# Substitutions in an antibody Fv against a GNAT family acetyltransferase

The target, a GNAT family acetyltransferase or possibly one domain of it: MLNKDTFVPMAFFKKEAYTGSMKGMRYRVKKEEEKFSAVVYPEPYCYEATPEEKKIRAAFPFTEEGRIQVLNWINQQYEENQRVWEKTART

The starting antibody Fv: VH: EVQLQQSGAELVRPGASVKLSCTTSGFSSTIYNVHWVKQRPEQGLEWIGRLNPRYDDEKYDPKFQGKATITVDTSSNTAYLHLSSLTSEDTAVYYCDGIDNEALEIYWGPGTSVTVSS VL: DIVMTQSPSSLTVTTGEKVTMTCKSSQSLLSEYNSVDRLTWYQQKPGQSPKLLIYWASIRQSGVPDRFTGSGSGTDFTLSISGVQAEDLAVYYCQNSLGGYITFGAGTKLELK

Predicted starting complex, target first:
């Protein structure tokens, strides 16, 4: 799970995208204009190779409040779709 | 702009079945998480279930197992609620709701009235 | 199976007053997967569909006036309206969404005197 106390700071997103995974769920967060652009998608393929219909996307204001909201949203996607992620994390 | 449109009122006999529809328009992406909610006259809200067609994953409240089935046609952005073996207890307004992920807002349809009359 | 209990069932107040209503869950709504309570407040005005007011117990939805405040955690939650206005006449529902399963409270009806 992503933790607010260890999540990367705003300065990180000004430079590069943040990526990672949680047992079968992958996520990617990028600054686009003045927003966080967040996506979750199932393993095993990379972002570019994953079909768009398998992606769930959200956007948040590029603010400290938005940074916390994107973190909570990613964790919520993991919680709500656990059956899906367990299928993809079978190893 | 962003809207959910629901099918018109239904007057049906006990024992029949009915299929309600909910079409999304103006959403930035295809429908992916559709909930159905029942509200009997002068009563509160009851969650029926939801379908996530992107992952073919569904959840139902146990009270509606065997009563309700949710399906989605992604090509038409339309969700359906099937209700079977209708009784007077099924007389209610049925709402659909959906999420526009890029706006992070939950949108509710206007509701469909179903009246089961003997 | 999580039971949501709202109180009071109805309130009668005058405009400008502060209103407080409660929602109690039979189990903690704090998600084990993140540090937020899976508690949502809805407003339903007469003849209308429900409208989301507050999610994650305390975060106002975009466009919701500052006078609406959600608070509480675990099993005990509160919706407060500071300076009630005529347009706030509605039934207010709390909703659990823990694990992606939904349960509604029975609602609190707000009436104006």
């Amino acid at each position: 799970m992503l933790n607010k106390d260890t999540f990367v700071p705003m300065a990180f997103f000004k430079k590069e995208a943040y990526t990672g995974s949680m047992k079968g769920m992958r996520y990617r967060v990028k600054k686009e204009e003045e927003k966080f652009s967040a996506v979750v998608y199932p393993e095993p393929y990379c972002y570019e190779a994953t079909p768009e219909e398998k992606k769930i996307r959200a956007a948040f204001p590029f603010t400290e409040e938005g940074r916390i909201q994107v973190l909570n949203w990613i964790n919520q996607q993991y919680e709500e779709n656990q059956r899906v992620w367990e299928k993809t994390a079978r190893t | 702009e962003v809207q959910l449109q629901q099918s018109g009122a239904e007057l049906v006999r006990p024992g029949a079945s009915v299929k309600l529809s909910c079409t999304t328009s103006g959403f930035s992406s295809t429908i992916y998480n559709v909930h159905w909610v029942k509200q009997r006259p002068e009563q509160g809200l009851e969650w029926i279930g939801r379908l996530n067609p992107r992952y073919d994953d569904e959840k139902y409240d146990p009270k509606f197992q065997g009563k309700a089935t949710i399906t989605v046609d992604t090509s038409s952005n339309t969700a359906y609620l099937h209700l079977s073996s209708l009784t007077s207890e099924d007389t209610a307004v049925y709402y659909c709701d959906g999420i526009d992920n890029e706006a992070l807002e939950i949108y509710w349809g206007p509701g469909t009235s179903v009246t089961v009359s003997s | 199976d999580i039971v949501m209990t709202q109180s009071p069932s109805s309130l009668t107040v005058t405009t400008g007053e502060k209103v407080t209503m409660t929602c109690k869950s039979s189990q903690s709504l704090l998600s084990e997967y993140n540090s937020v309570d899976r508690l949502t407040w809805y407003q339903q005005k007469p003849g209308q569909s429900p409208k989301l007011l507050i999610y994650w117990a305390s975060i106002r939805q975009s466009g919701v006036p500052d006078r609406f405040t959600g608070s509480g955690s675990g099993t005990d939650f509160t919706l407060s309206i500071s300076g009630v206005q005529a347009e706030d006449l509605a039934v207010y529902y709390c909703q659990n969404s823990l694990g992606g399963y939904i349960t509604f409270g029975a609602g609190t009806k707000l009436e104006l005197k």

Heavy- and light-chain residues carry the prefixes H: and L:, and target residues have none. Numbering runs sequentially along each chain. All structures and binding changes were computed, and none was checked by experiment.

The site comprised a helical stretch from about Q69 to W85 and the neighbouring segment from E53 to F60. The light chain lay along the helix, with L:W56 against Q69, N72 and W73, and L:R38 forming salt bridges with E79 and E80. Farther along, H:N52 hydrogen-bonded to N81 and H:D57 paired with R83, while H:Y55 nestled among P42, K54, I56, V84 and W85.

## 1. L:L98N

In CDR-L3, L:L98 only grazed E79. With asparagine there, the Fv was less likely to bind, by the model, and the starting design remained the running best. The variant could not be placed reliably on the target, so contacts offered no explanation. A nonpolar side chain may help support this loop.

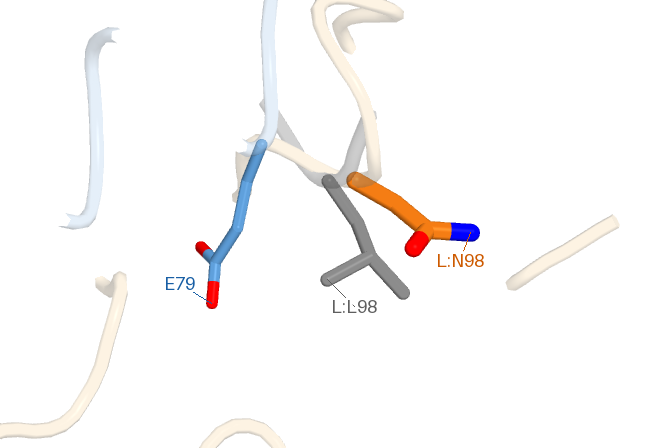
L:L98N beside E79, with the old side chain in gray, the new one in orange and the target in blue. Here and below, any dashes link polar atoms that lie close in one sampled model; the description keeps to bonds found in a majority of the models.

## 2. L:Y55N

The framework tyrosine L:Y55, in marginal contact with Q69, became asparagine. Predicted affinity rose sharply, and this became the running best.

The asparagine merely brushed Q76. Elsewhere, L:I59 now packed against Q69 and L:R38 against E79, while hydrogen bonds from L:Y33 to Q82 and from L:N34 to the N72 backbone disappeared. Removing the bulky ring probably let the light chain settle better onto the helix.

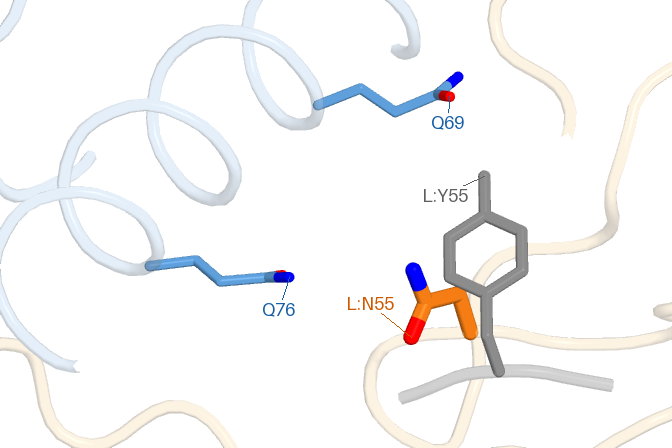
L:Y55N with target residues Q69 and Q76.

## 3. H:N33Y

Tyrosine replaced H:N33, a CDR-H1 residue with no persistent target contact. The modelled interface improved, and the substitution was carried forward.

The tyrosine packed against I56 and Q77 and hydrogen-bonded to Q77 and N81. Nearby, H:Y32 gained contact with R57, and H:R54 bonded to the E52 backbone. The longer side chain apparently spanned a gap that asparagine could not, delivering a hydroxyl to the amides on the helix.

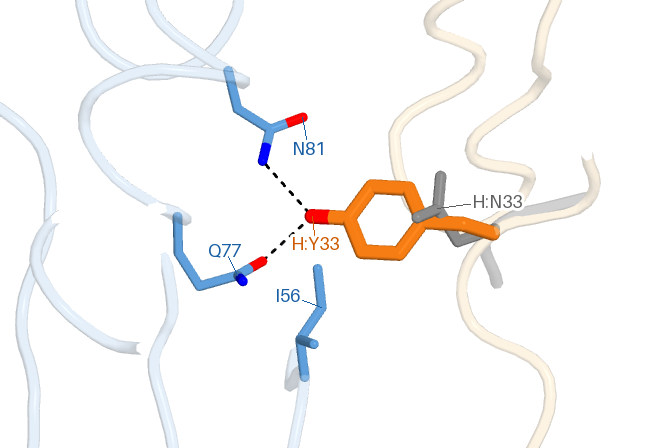
H:N33Y with target residues I56, Q77 and N81.

## 4. L:R38K and L:R60Y

This trial put lysine in place of L:R38, which lay against Q76 and paired with E79 and E80, and tyrosine in place of L:R60, which skimmed E65. Predicted affinity fell steeply, and neither was kept.

The lysine held E79 and hydrogen-bonded to Q76 but lost the arginine's packing and its bridge to E80. The tyrosine found no stable partner, and H:Y33 lost its bonds to Q77 and N81. Lysine may be a poor stand-in for the broad, flat guanidinium group, although this trial alone could not separate the substitutions.

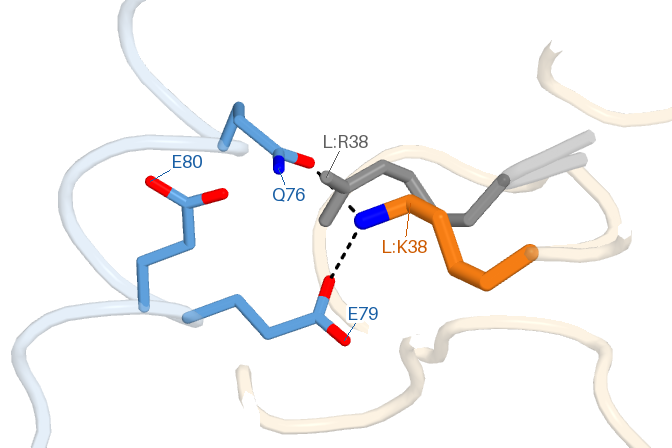
L:R38K with target residues Q76, E79 and E80.

## 5. H:P53I and L:S35D

H:P53 in CDR-H2 became isoleucine, and L:S35 in CDR-L1 became aspartate. Neither original residue contacted the target consistently. The pair was predicted to be beneficial, and both entered the running best.

The new residues made no lasting contact either, but H:R54 now packed against I56. An indirect effect on loop shape is plausible, with no way to credit either substitution alone.

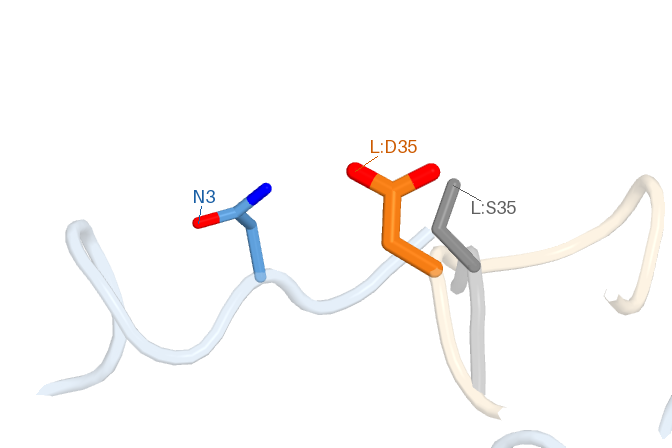
L:S35D with target residue N3.

## 6. L:G99E

Glutamate replaced L:G99, whose backbone hydrogen-bonded to E79. The change was predicted to be neutral and was not retained. The bond survived, as might be expected of an interaction that needs no particular side chain.

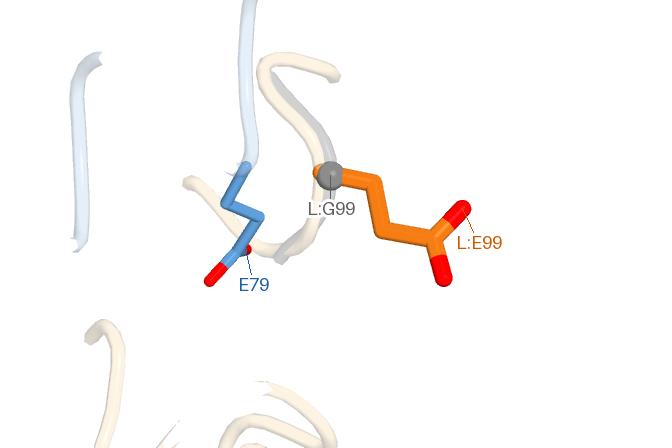
L:G99E with target residue E79.

## 7. H:Y33F

This substitution removed the hydroxyl from H:Y33, which hydrogen-bonded to Q77 and N81. Predicted affinity was lower, so tyrosine stayed. Phenylalanine rested against I56 but made neither bond, suggesting that the polar tip supplied part of tyrosine's advantage.

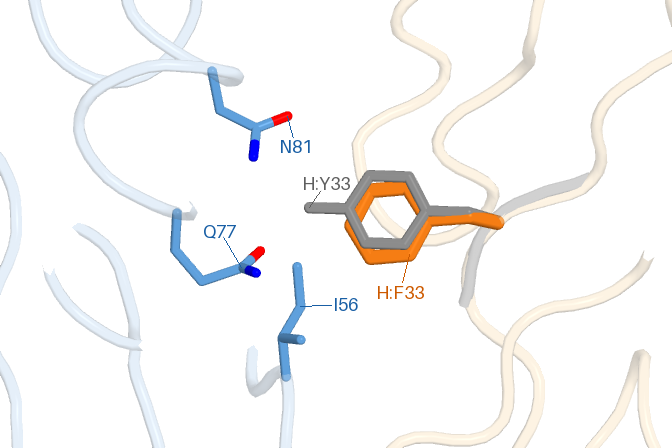
H:Y33F with target residues I56, Q77 and N81.

## 8. H:E102N

In CDR-H3, H:E102 lightly touched R57, A58 and A59. Changing it to asparagine left predicted affinity about level, and the running best stood. Only a glancing contact with A59 remained. Despite lying near R57, the negative charge seemed to contribute little.

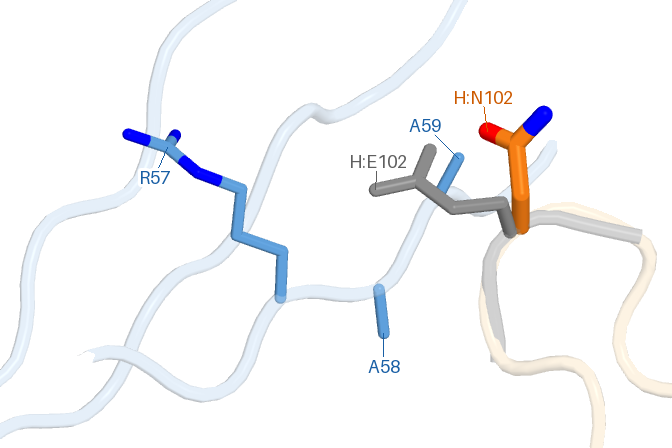
H:E102N with target residues R57, A58 and A59.

## 9. L:R60Y

Here L:R60, at the fringe of E65 and Q69, became tyrosine with no accompanying substitution. The Fv was about as likely to bind, by the model, and arginine was kept.

The tyrosine again had no regular contact, though L:W56 gained packing against Q76 and L:V36 lost it against N72. This pointed to L:R38K as the likelier cause of the loss in trial 4, allowing for the slightly different background.

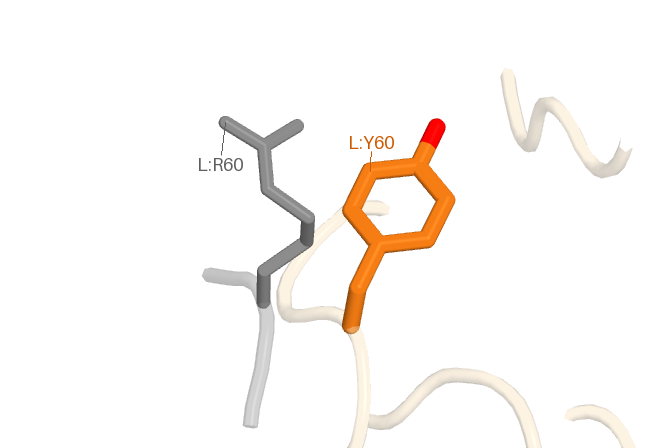
L:R60Y, with no target residue close enough to be drawn.

## 10. H:D57W and L:Y101W

Tryptophans replaced both H:D57, which paired with R83 and lay against V84, and L:Y101, which just reached R83. The modelled interface deteriorated, and the pair was dropped.

H:W57 packed against N81 and R83 without the salt bridge, while L:W101 made no sustained contact. Hydrogen bonds from H:R50 to N81 and from the H:E58 backbone to R83 also went. Losing the charge pair is a reasonable explanation, but the bulk of either ring could have contributed.

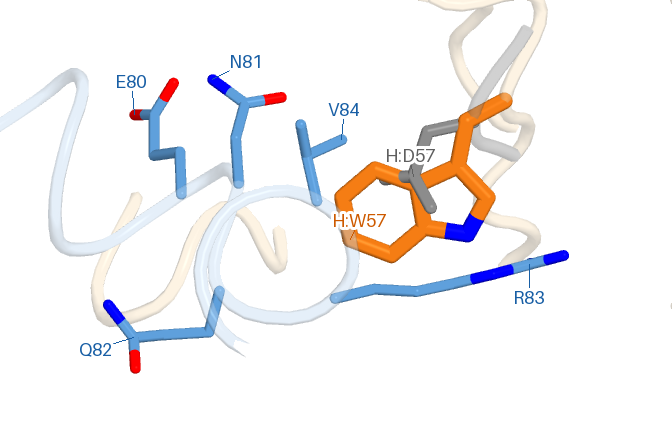
H:D57W with target residues E80 through V84.

## 11. H:Y33N and L:R38L

H:Y33, bonded to Q77 and N81, reverted to asparagine, while leucine replaced L:R38, which packed against Q76 and E79 and formed a salt bridge with the latter. Predicted affinity was far lower, leaving the running best unchanged.

The asparagine lost hold of the target, and leucine preserved the packing without the charge. New hydrogen bonds from L:D35 to N3 and from L:S97 to E80 evidently did not compensate. The reversion undid a favourable step, so it probably explained some of the loss, and the leucine's share remained unknown.

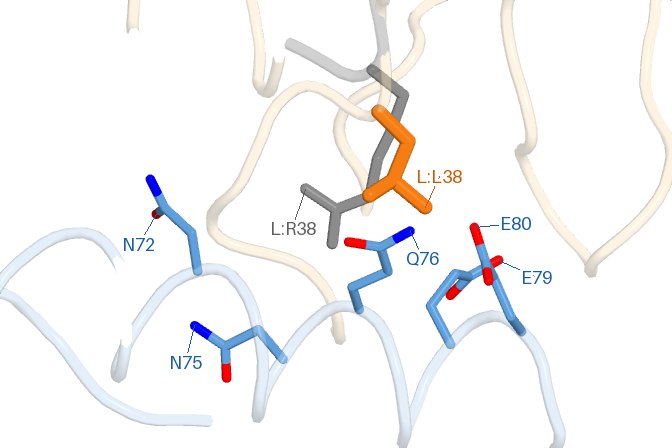
L:R38L with target residues N72, N75, Q76, E79 and E80.

## 12. H:Y32W and L:N34H

H:Y32, lying against I56 and R57, became tryptophan, and L:N34, against N75, became histidine. By the model, this variant was much less likely to bind, and it was discarded. No dependable bound structure emerged. Either larger side chain might have crowded the interface, but there were no contacts to confirm that.

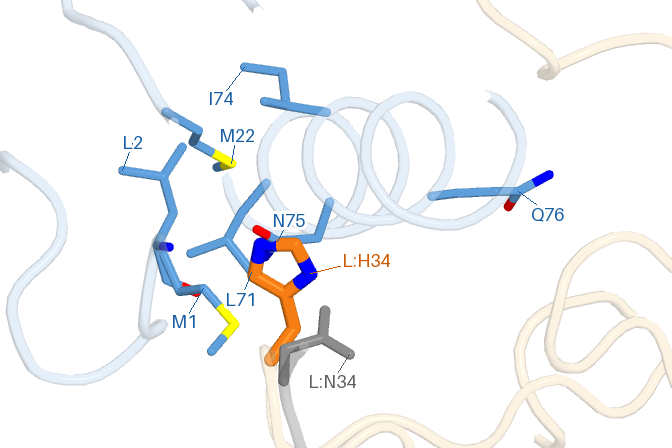
L:N34H, with the variant laid onto the earlier design's pose, among target residues including M1, L2, L71, I74 and N75.

## 13. L:L98V

Valine took the place of L:L98, on the edge of E79. The modelled interface neither improved nor deteriorated, and leucine stayed. Valine made the same faint contact. Set beside the asparagine of trial 1, this suggested that nonpolar character mattered more here than exact size.

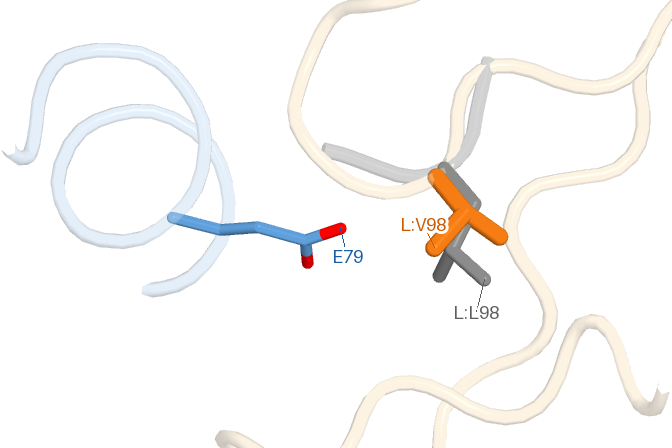
L:L98V with target residue E79.

## 14. L:D35A

L:D35, which had no stable target partner, was trimmed to alanine. Predicted affinity scarcely moved, and aspartate remained in the running best.

Alanine also stayed clear of the target, and L:I59 lost its contact with Q69. The carboxylate seemed dispensable, which hinted that H:P53I mattered in trial 5, although removing the serine could also have helped.

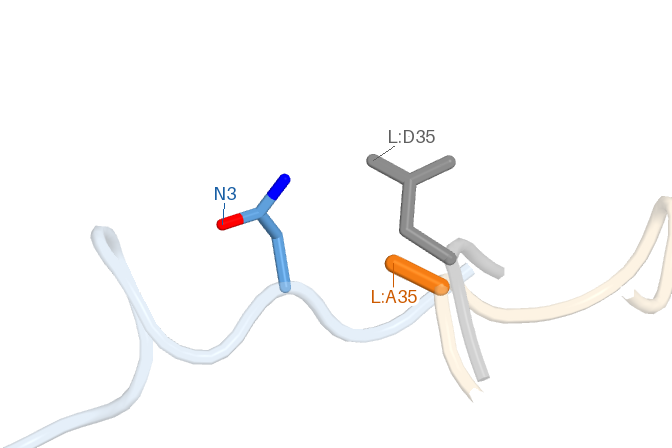
L:D35A with target residue N3.

## 15. L:S31T

L:S31 hydrogen-bonded to E79, and changing it to threonine added a methyl group. The substitution was predicted to be neutral and was not adopted.

The bond was lost, as was the packing of L:Y33 against Y78 and E79. In exchange, the L:Y33 backbone bonded to N3, L:N34 bonded to N72, and L:D35 paired with K4. CDR-L1 appeared to have traded one set of contacts for a comparable one.

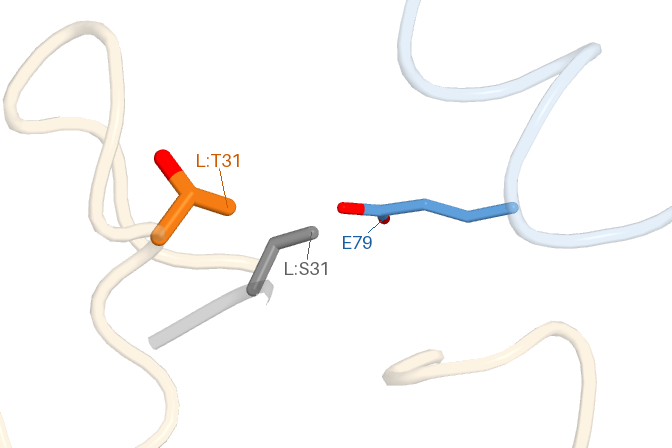
L:S31T with target residue E79.

## 16. L:G100K

Lysine replaced L:G100, which had only slight contact with E79 and E80. Predicted affinity was essentially unchanged, so glycine was retained.

The lysine engaged neither acid. H:R50 gained a salt bridge with E80 but lost its bond to N81, and H:K59 lost both its bond to the E80 backbone and its proximity to the like-charged R83. These changes may have cancelled out.

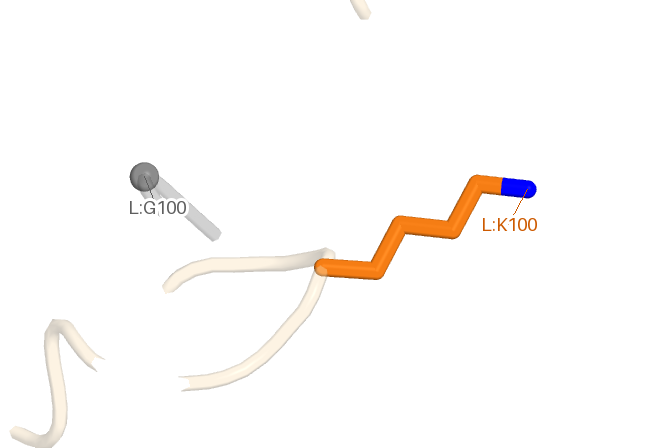
L:G100K, with the old binder laid onto the new pose and no target residue near enough to be drawn.

## 17. H:N52I

In CDR-H2, H:N52 hydrogen-bonded to N81. Replacing it with isoleucine was predicted to be strongly deleterious, and asparagine stayed.

Isoleucine still touched N81, but its side chain could not bond to it. H:R50 also lost its bond to the E80 backbone, and H:R54 came away from I56. A branched hydrocarbon probably left the N81 amide less well satisfied and disturbed the surrounding loop.

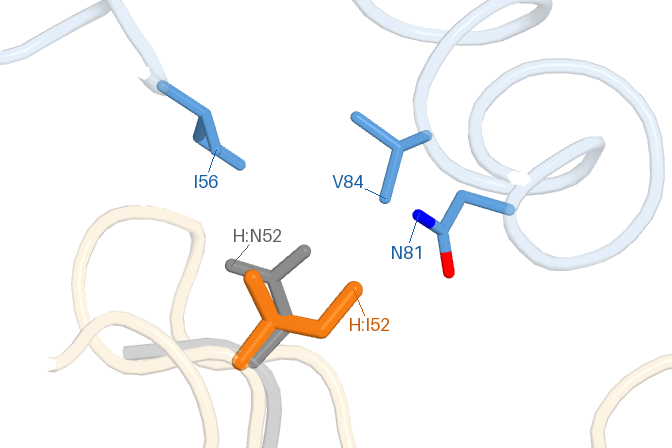
H:N52I with target residues I56, N81 and V84.

## 18. L:V36H

Histidine replaced L:V36, which rested against N72. The model found the Fv no more or less likely to bind, and the running best held. Histidine kept the N72 contact, while L:Y33 lost packing against Q82 and L:R38 against E79. The position seemed able to accommodate either side chain.

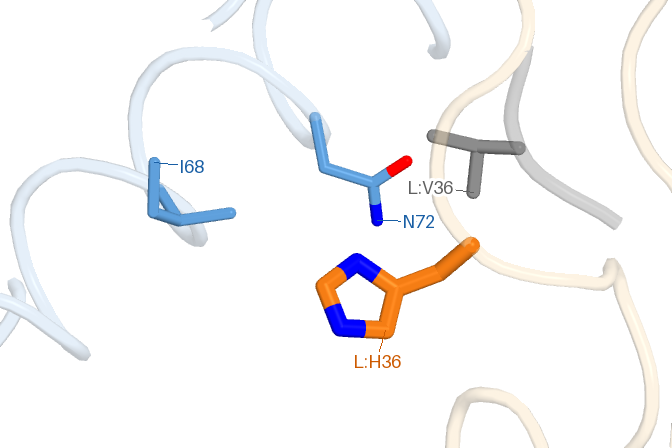
L:V36H with target residues I68 and N72.

## The final design

The overall best design carried L:Y55N, H:N33Y, H:P53I and L:S35D. Its predicted affinity was far higher than that of the starting Fv, and its interface was modelled with confidence.

Its sequence: VH: EVQLQQSGAELVRPGASVKLSCTTSGFSSTIYYVHWVKQRPEQGLEWIGRLNIRYDDEKYDPKFQGKATITVDTSSNTAYLHLSSLTSEDTAVYYCDGIDNEALEIYWGPGTSVTVSS VL: DIVMTQSPSSLTVTTGEKVTMTCKSSQSLLSEYNDVDRLTWYQQKPGQSPKLLINWASIRQSGVPDRFTGSGSGTDFTLSISGVQAEDLAVYYCQNSLGGYITFGAGTKLELK

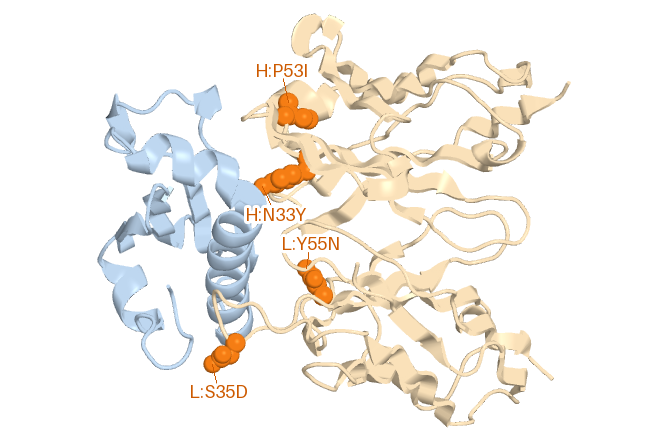
The whole final complex, with the target in pale blue, the binder in pale orange and the side chains that differ from the start as orange spheres.

## What this target wants from a binder

The predictions favour well-placed polar partners along the target helix: tyrosine at H:33 for Q77 and N81, and asparagine at H:52 for N81. They also support arginine at L:38 for E79 and, less firmly, aspartate at H:57 for R83, though both were changed only in paired substitutions. H:Y55 and L:W56 supplied broad aromatic packing but were never varied.

Around that core, the model prefers asparagine to the bulky tyrosine at L:55, a nonpolar residue at L:98, and the combination of H:I53 and L:D35, although alanine serves about as well at L:35. Changing the charge at L:60, L:99, L:100 or H:102 offered no predicted gain.

The predictions argue against removing the hydrogen-bonding groups that face N81, replacing the arginine that faces E79, and enlarging H:32 with L:34 or H:57 with L:101.